# A minibinder against a Microbacteriaceae VOC family protein

The binder covers a patch of its target, a VOC family protein from Microbacteriaceae, made of one face of a helix, an exposed strand and an acidic loop.

Target sequence: MTAYLTTRAGFIITAKDVSALAKFYVEGFDFELTTMFEDPPYAILVKEGMRLSLTEDGTRGDDIPEFTFSLDTNRDARSTCMVLEVDSCDAARAELESRGVTMRSETFRPPWGGARFFCEDPEHNLIEIEELA

Starting binder: GLDPDDYERLPLTAIQRRRNARGERVYAEGDVYRDLETGELVGVPTELSDDSFAEDIDEDGVFKLSPRLSRAIEDVVNR

Computed backbone of the complex, before any changes:
């Protein structure tokens, strides 16, 4: 038994336009918008038990005032990447393309099994779509 | 709860913020509905951080969302 229970996992993406980016995750990936905050803008989305939060570029929280949430300006050096596991990469790719999602790679099928490809949101955050072996 | 002939529930929560007369940041949390007569978004309060919000609650028990918050929500939920 552990000292505490994690009830949900997720992370925060810094966004230039919170509502526009939220719309993309709703329409592109079927996330559900569950909460919208005014001033500063902040959105909470949920999919399959995962939480995705969108915070406005430049936000500095009262609870951790020494840090600022900022846009990543160097697209050649990524420190994080969202992964969405799917039952079929071919089916997911076809559907995401039909929804207008930008693809960033071909589908890779390694000899040890599985498949993956990369796409991106309108603010160029990288997303991996992965089918496990 | 609200009459479904008069209000349509949207399955999200809105957090409206402002400064009160003392300059403090305060908020009203509410479940979001669309007033079917006016088309406006309203909230049924679930938490108010400040007594000043009580003046915004109308006879139906709802508060109007600010224009900025309404636009942000509409931008996401309208296709």
């Amino acid at each position: 038994m552990t000292a505490y229970l994690t009830t949900r996992a997720g992370f925060i993406i810094t966004a230039k336009d919170v509502s526009a980016l939220a719309k993309f995750y709703v329409e592109g990936f079927d996330f559900e918008l569950t909460t919208m905050f005014e001033d500063p803008p902040y959105a909470i989305l949920v999919k399959e038990g995962m939480r995705l939060s969108l915070t406005e570029d430049g936000t500095r929280g009262d609870d951790i005032p020494e840090f600022t949430f900022s846009l990543d300006t160097n697209r050649d050096a990524r420190s994080t990447c969202m992964v969405l596991e799917v039952d079929s990469c071919d089916a997911a790719r076809a559907e995401l393309e039909s929804r207008g999602v930008t693809m960033r790679s071909e589908t890779f099928r390694p000899p040890w099994g599985g498949a993956r490809f990369f796409c991106e949101d309108p603010e160029h955050n990288l997303i991996e779509i992965e089918e496990l072996a | 709860g609200l009459d479904p002939d008069d209000y349509e529930r949207l399955p999200l929560t809105a957090i409206q913020r402002r400064r009160n007369a003392r300059g403090e940041r305060v908020y009203a949390e509410g479940d979001v509905y669309r007033d079917l007569e006016t088309g406006e978004l309203v909230g049924v309060p679930t938490e108010l951080s400040d007594d000043s919000f009580a003046e915004d609650i109308d006879e139906d028990g709802v508060f109007k969302l600010s224009p900025r918050l309404s636009r942000a929500i509409e931008d996401v939920v309208n296709r």

The binder's second strand pairs with the target's backbone at T34, M36 and E38. Its second helix lies across target L33 and M36 and reaches S19, A22 and K23 on the target helix. All structures and binding effects here are computational predictions, not measurements. Each variant is made from, and compared with, the best design so far, called the working design.

## R17->V

Binder R17, on the pairing strand, rests against target E38 and hydrogen-bonds to the D39 backbone. R17->V is predicted to strengthen binding and is carried forward. Valine makes a backbone hydrogen bond to E38, and its beta-branched shape may steady the strand.

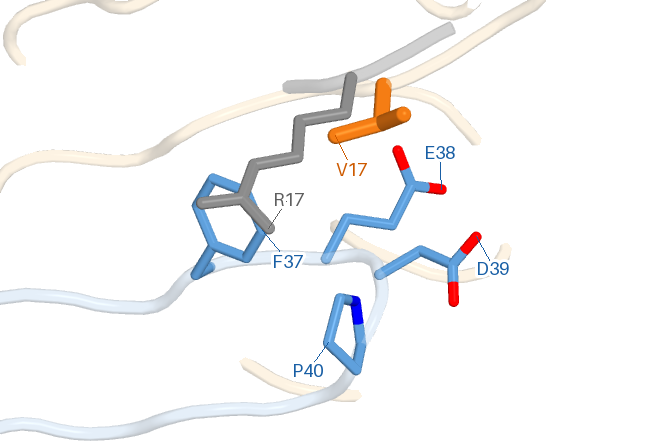
R17->V near target E38 and D39, with the old side chain gray, the new one orange and target residues blue. Dashes in these pictures mark polar contacts in a single prediction; the discussion ignores those that don't recur across predictions.

## I15->M + A72->S

Binder I15 pairs with the backbone of target M36 and E38 and leans on F37, while binder A72 touches M36. Bearing both substitutions, the binder is expected to bind much less strongly. These contacts persist and binder T13 gains a hydrogen bond to target T35, so the contacts do not explain the loss.

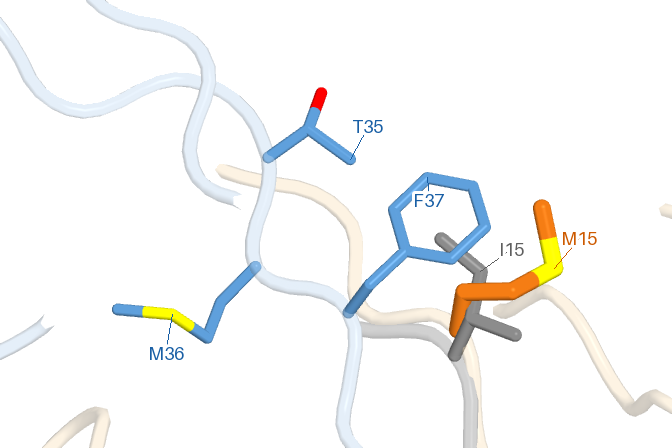
I15->M beside target T35, M36 and F37.

## R25->K

Binder R25, on the third strand, forms a salt bridge and a hydrogen bond with target D39. The R25->K variant is likely to bind about as well as the working design, which stays. Lysine loses the hydrogen bond but keeps the salt bridge, suggesting that charge matters more here.

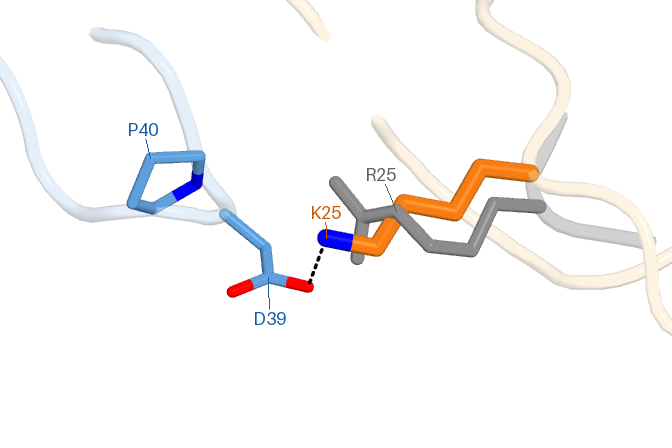
R25->K beside target D39 and P40.

## Q16->E + V17->R

Binder Q16 grazes target E38, to which V17 hydrogen-bonds through its backbone. The pair leaves a much weaker binder in the model. Glutamate makes no lasting contact, arginine reaches target F37, E38 and P40, and binder I15 loses its backbone bond to E38. Added negative charge near the acidic loop may compound the cost of giving up valine.

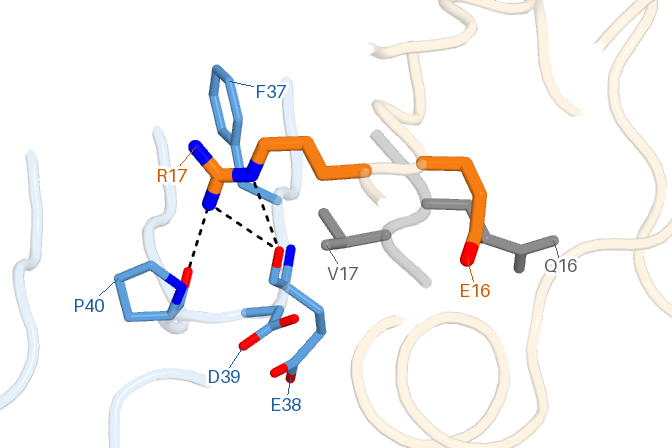
Q16->E + V17->R near target F37, E38, D39 and P40.

## A72->K + V76->A

On the binder helix, A72 touches target M36, and V76 nestles among S19, A22, V26 and L33. The substitutions weaken predicted binding. Lysine trades M36 for a backbone bond to S19, alanine reaches only S19, and binder D75 loses its bond to target K23. Reduced nonpolar contact is a plausible cause.

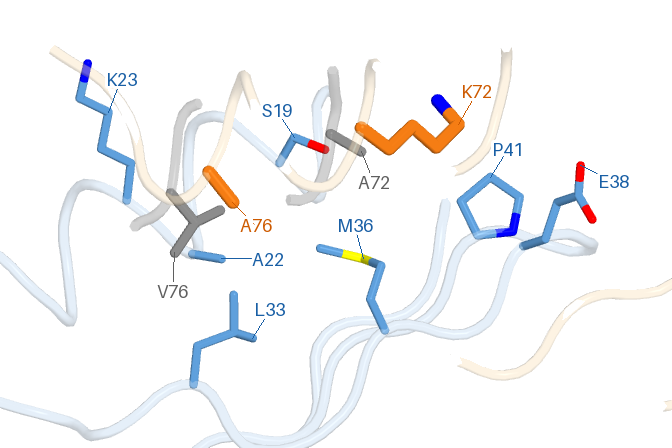
A72->K + V76->A near target S19, A22, L33 and M36.

## R68->Y + A72->N

Binder R68 lies against target E38, and A72 against M36. With these substitutions, the binder is predicted to bind far less strongly. Tyrosine still meets E38, but asparagine turns to S19, and the binder's R25 salt bridge and D75 hydrogen bond disappear. Either replacement might shift how the binder sits.

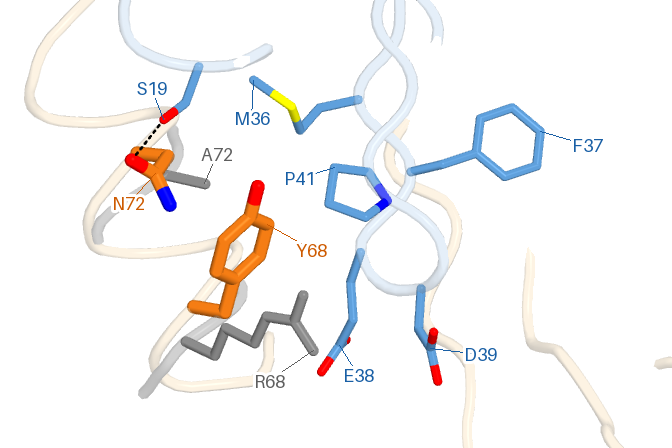
R68->Y + A72->N near target S19, M36 and E38.

## I15->T + V76->D

Binder I15 contacts target F37, and V76 fills the largely nonpolar patch around A22, V26 and L33. This variant is likely to bind far less avidly than the working design. No reliable bound arrangement emerges. Burying aspartate would be costly, though the more polar threonine may also contribute.

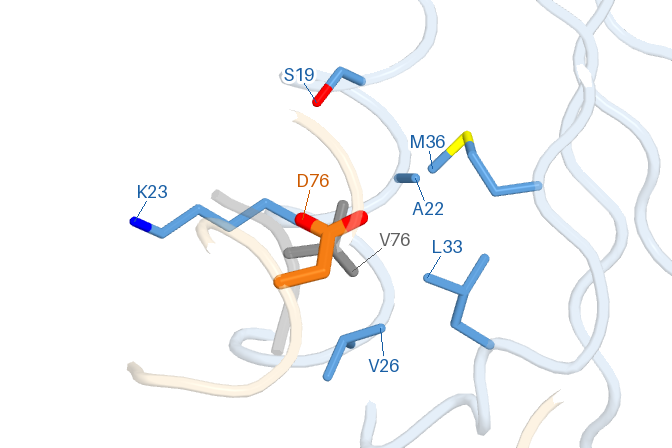
V76->D among target S19, A22, V26 and L33.

## P11->N + I15->V

Binder P11, in a loop, brushes target E32, L33 and T34, while I15 pairs with the target strand beside F37. The substitutions leave a stronger predicted binder, and both enter the working design. Asparagine only skims the target, valine preserves the isoleucine's contacts, and binder T13 settles against target T35. The strands may fit together better, but neither substitution can be credited alone.

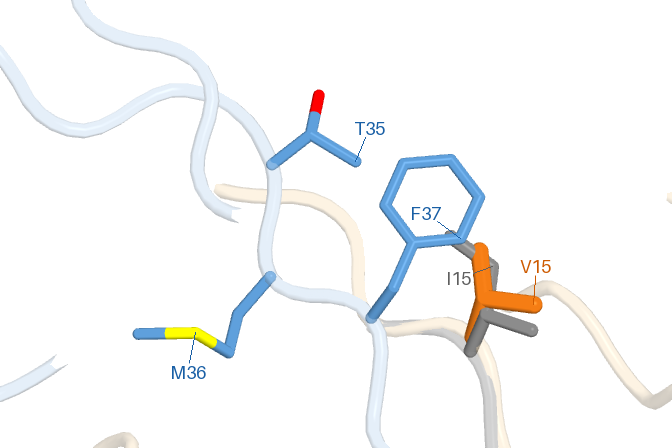
I15->V beside target T35, M36 and F37.

## T13->V + A72->K

Binder T13 bonds to the backbone of target T34 and M36 and touches T35, while A72 meets M36. The pair is computed to weaken binding. Valine retains the threonine's contacts, but lysine hardly engages S19 or M36, and binder R68 leaves target E38. Suspicion falls on the long lysine, although it is not tested alone.

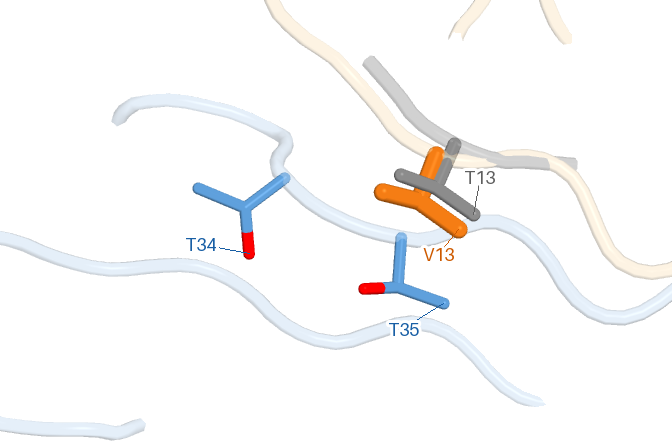
T13->V beside target T34 and T35.

## A72->S + D75->T

Binder A72 touches target M36, and the D75 backbone hydrogen-bonds to K23. So altered, the binder is expected to bind with about the same strength, and neither substitution is kept. Serine holds M36, while threonine keeps the K23 bond and adds contact with S19. This apparent tolerance of serine points toward methionine as the trouble in I15->M + A72->S.

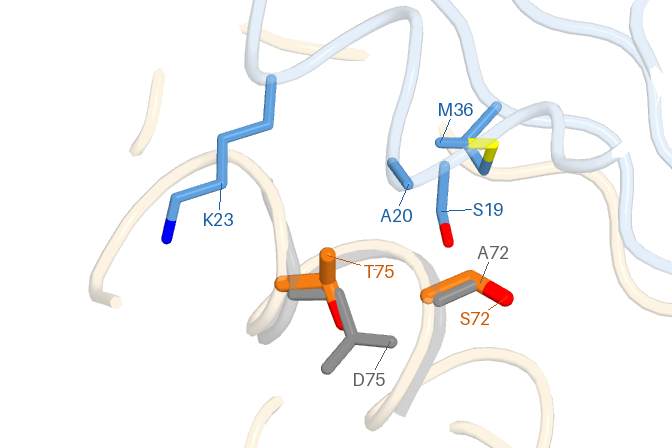
A72->S + D75->T near target S19, K23 and M36.

## L36->R

Binder L36 sits in a loop without persistent target contact. The L36->R variant is likely to bind about as well as the working design and is not adopted. Arginine also stays clear of the target, which probably explains the indifference.

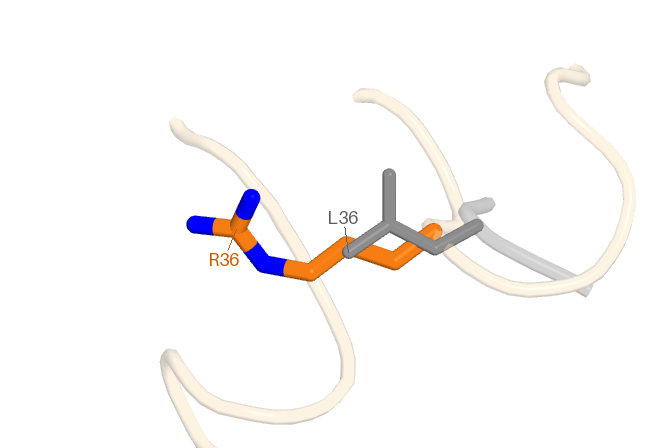
L36->R, with no target residue near enough to draw.

## A72->E

The methyl group of binder A72 rests on target M36. A72->E alone leaves a far weaker predicted binder. The model finds no dependable placement for it. Glutamate probably brings too much bulk and charge to a close, nonpolar contact near target E38.

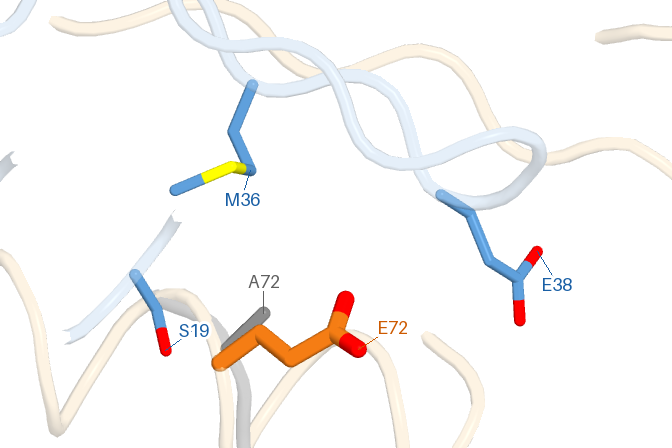
A72->E, laid onto the earlier design's pose, near target S19, M36 and E38.

## V17->H + S66->H

Binder V17, through its backbone, and loop residue S66 both hydrogen-bond to target E38. The substitutions leave predicted binding about unchanged and are not retained. Both histidines keep those bonds and add contacts with the acidic loop, but binder R68 and A72 lose their hold on target E38 and M36. Gains and losses may cancel.

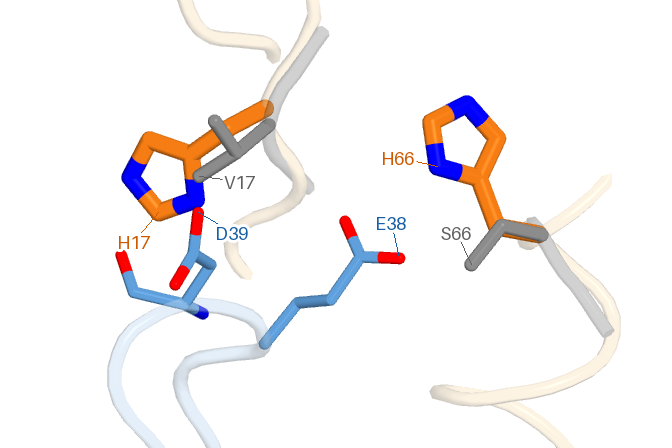
V17->H + S66->H beside target E38 and D39.

## D75->T + N78->D

Binder D75 and N78, around the helix end, each make a backbone hydrogen bond to target K23. Bearing this pair, the binder is predicted to bind more strongly and becomes the working design. Both bonds survive, threonine meets target S19, and binder A72 gains a backbone bond to S19. Aspartate may complement the charge of K23, though its contribution is not isolated.

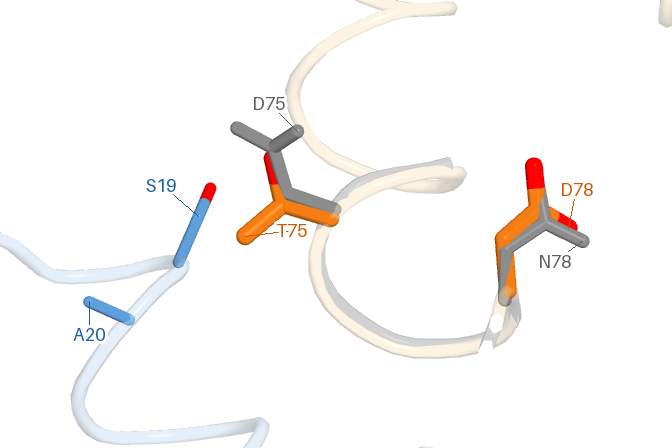
D75->T + N78->D near target S19 and A20.

## L12->G + V15->W

Binder L12 covers target L33 and T34, and V15 adjoins F37. The variant is likely to bind much less avidly than the working design. Its bound position cannot be modelled with confidence. Glycine removes a nonpolar side chain and may loosen the strand, while tryptophan may crowd F37.

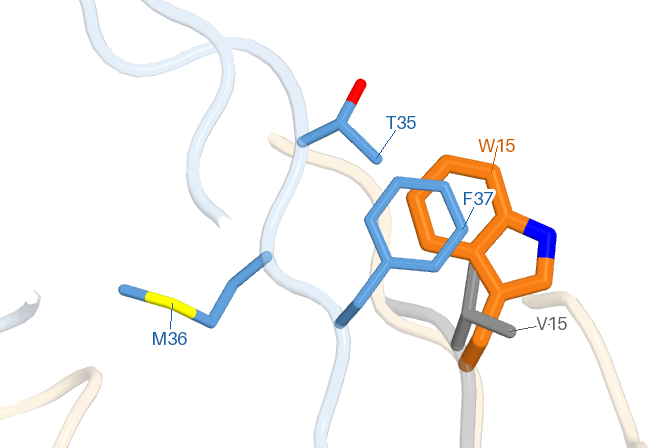
V15->W, laid onto the earlier design's pose, beside target T35, M36 and F37.

## S66->N + L69->M

Binder S66 hydrogen-bonds to target E38, and L69 lies over M36 and E38. Together the substitutions leave a weaker predicted binder. Both sites keep their contacts and methionine adds F37, but binder R68 loses target E38 and its salt bridge to D39, and A72 loses its S19 bond. The helix may be seated less well.

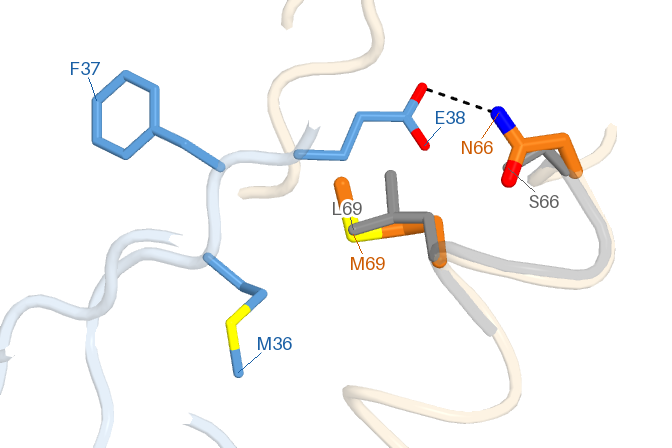
S66->N + L69->M near target M36, F37 and E38.

## L69->K

Binder L69 presses against target M36 and E38. L69->K greatly weakens predicted binding. No convincing complex is obtained. Despite the nearby acidic loop, this site seems to need nonpolar cover for M36 more than a positive charge.

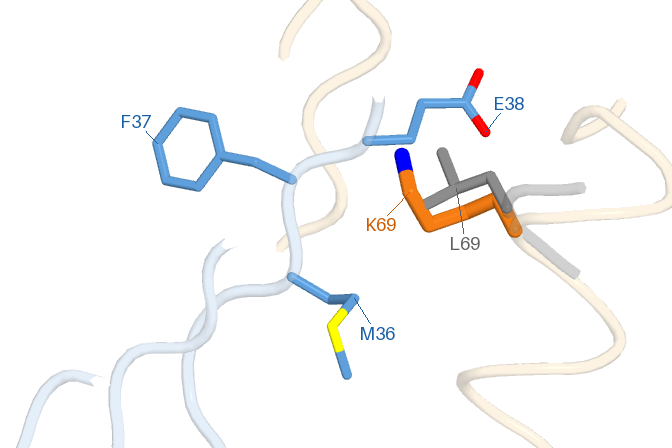
L69->K beside target M36, F37 and E38.

## L12->A + R25->L

Binder L12 contacts target L33 and T34, while R25 pairs with the charge of D39. With both replaced, the binder is expected to bind far less strongly. Alanine retains only L33, leucine has no stable target contact, and binder A72 loses its S19 bond. A new hydrogen bond from binder N11 to target E32 apparently cannot offset these losses.

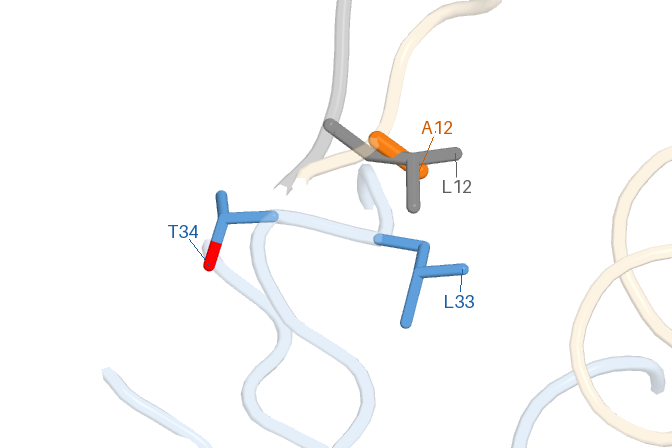
L12->A beside target L33 and T34.

## The final design

The best design carries P11->N + I15->V + R17->V + D75->T + N78->D. It is confidently modelled and predicted to bind far more strongly than the starting binder.

Final binder: GLDPDDYERLNLTAVQVRRNARGERVYAEGDVYRDLETGELVGVPTELSDDSFAEDIDEDGVFKLSPRLSRAIETVVDR

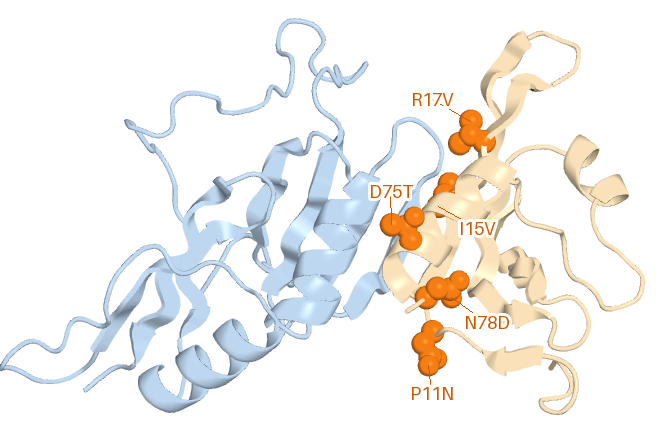
The final complex, with the target pale blue, the binder pale orange and side chains that differ from the start as orange spheres.

## What the target asks of a binder

The predictions favor a binder strand that pairs with target T34, M36 and E38, with leucine at binder position 12 and compact, beta-branched residues at 13 and 15. Valine improves on arginine at 17.

On the binder helix, they favor nonpolar L69, I73 and V76 over target M36 and the neighboring patch, with alanine or serine at 72. Binder T75 and D78 together suit the end facing target S19 and K23. The acidic loop is well served by a positive residue at binder position 25, alongside R68 and a hydrogen-bonding side chain at 66.

The clearest things to avoid are lysine at 69 and glutamate at 72. Paired substitutions also argue against shrinking L12 or V76, placing a charge at 76, or enlarging 15 or 72. Extra contacts at one site do not ensure better predicted binding when others are lost.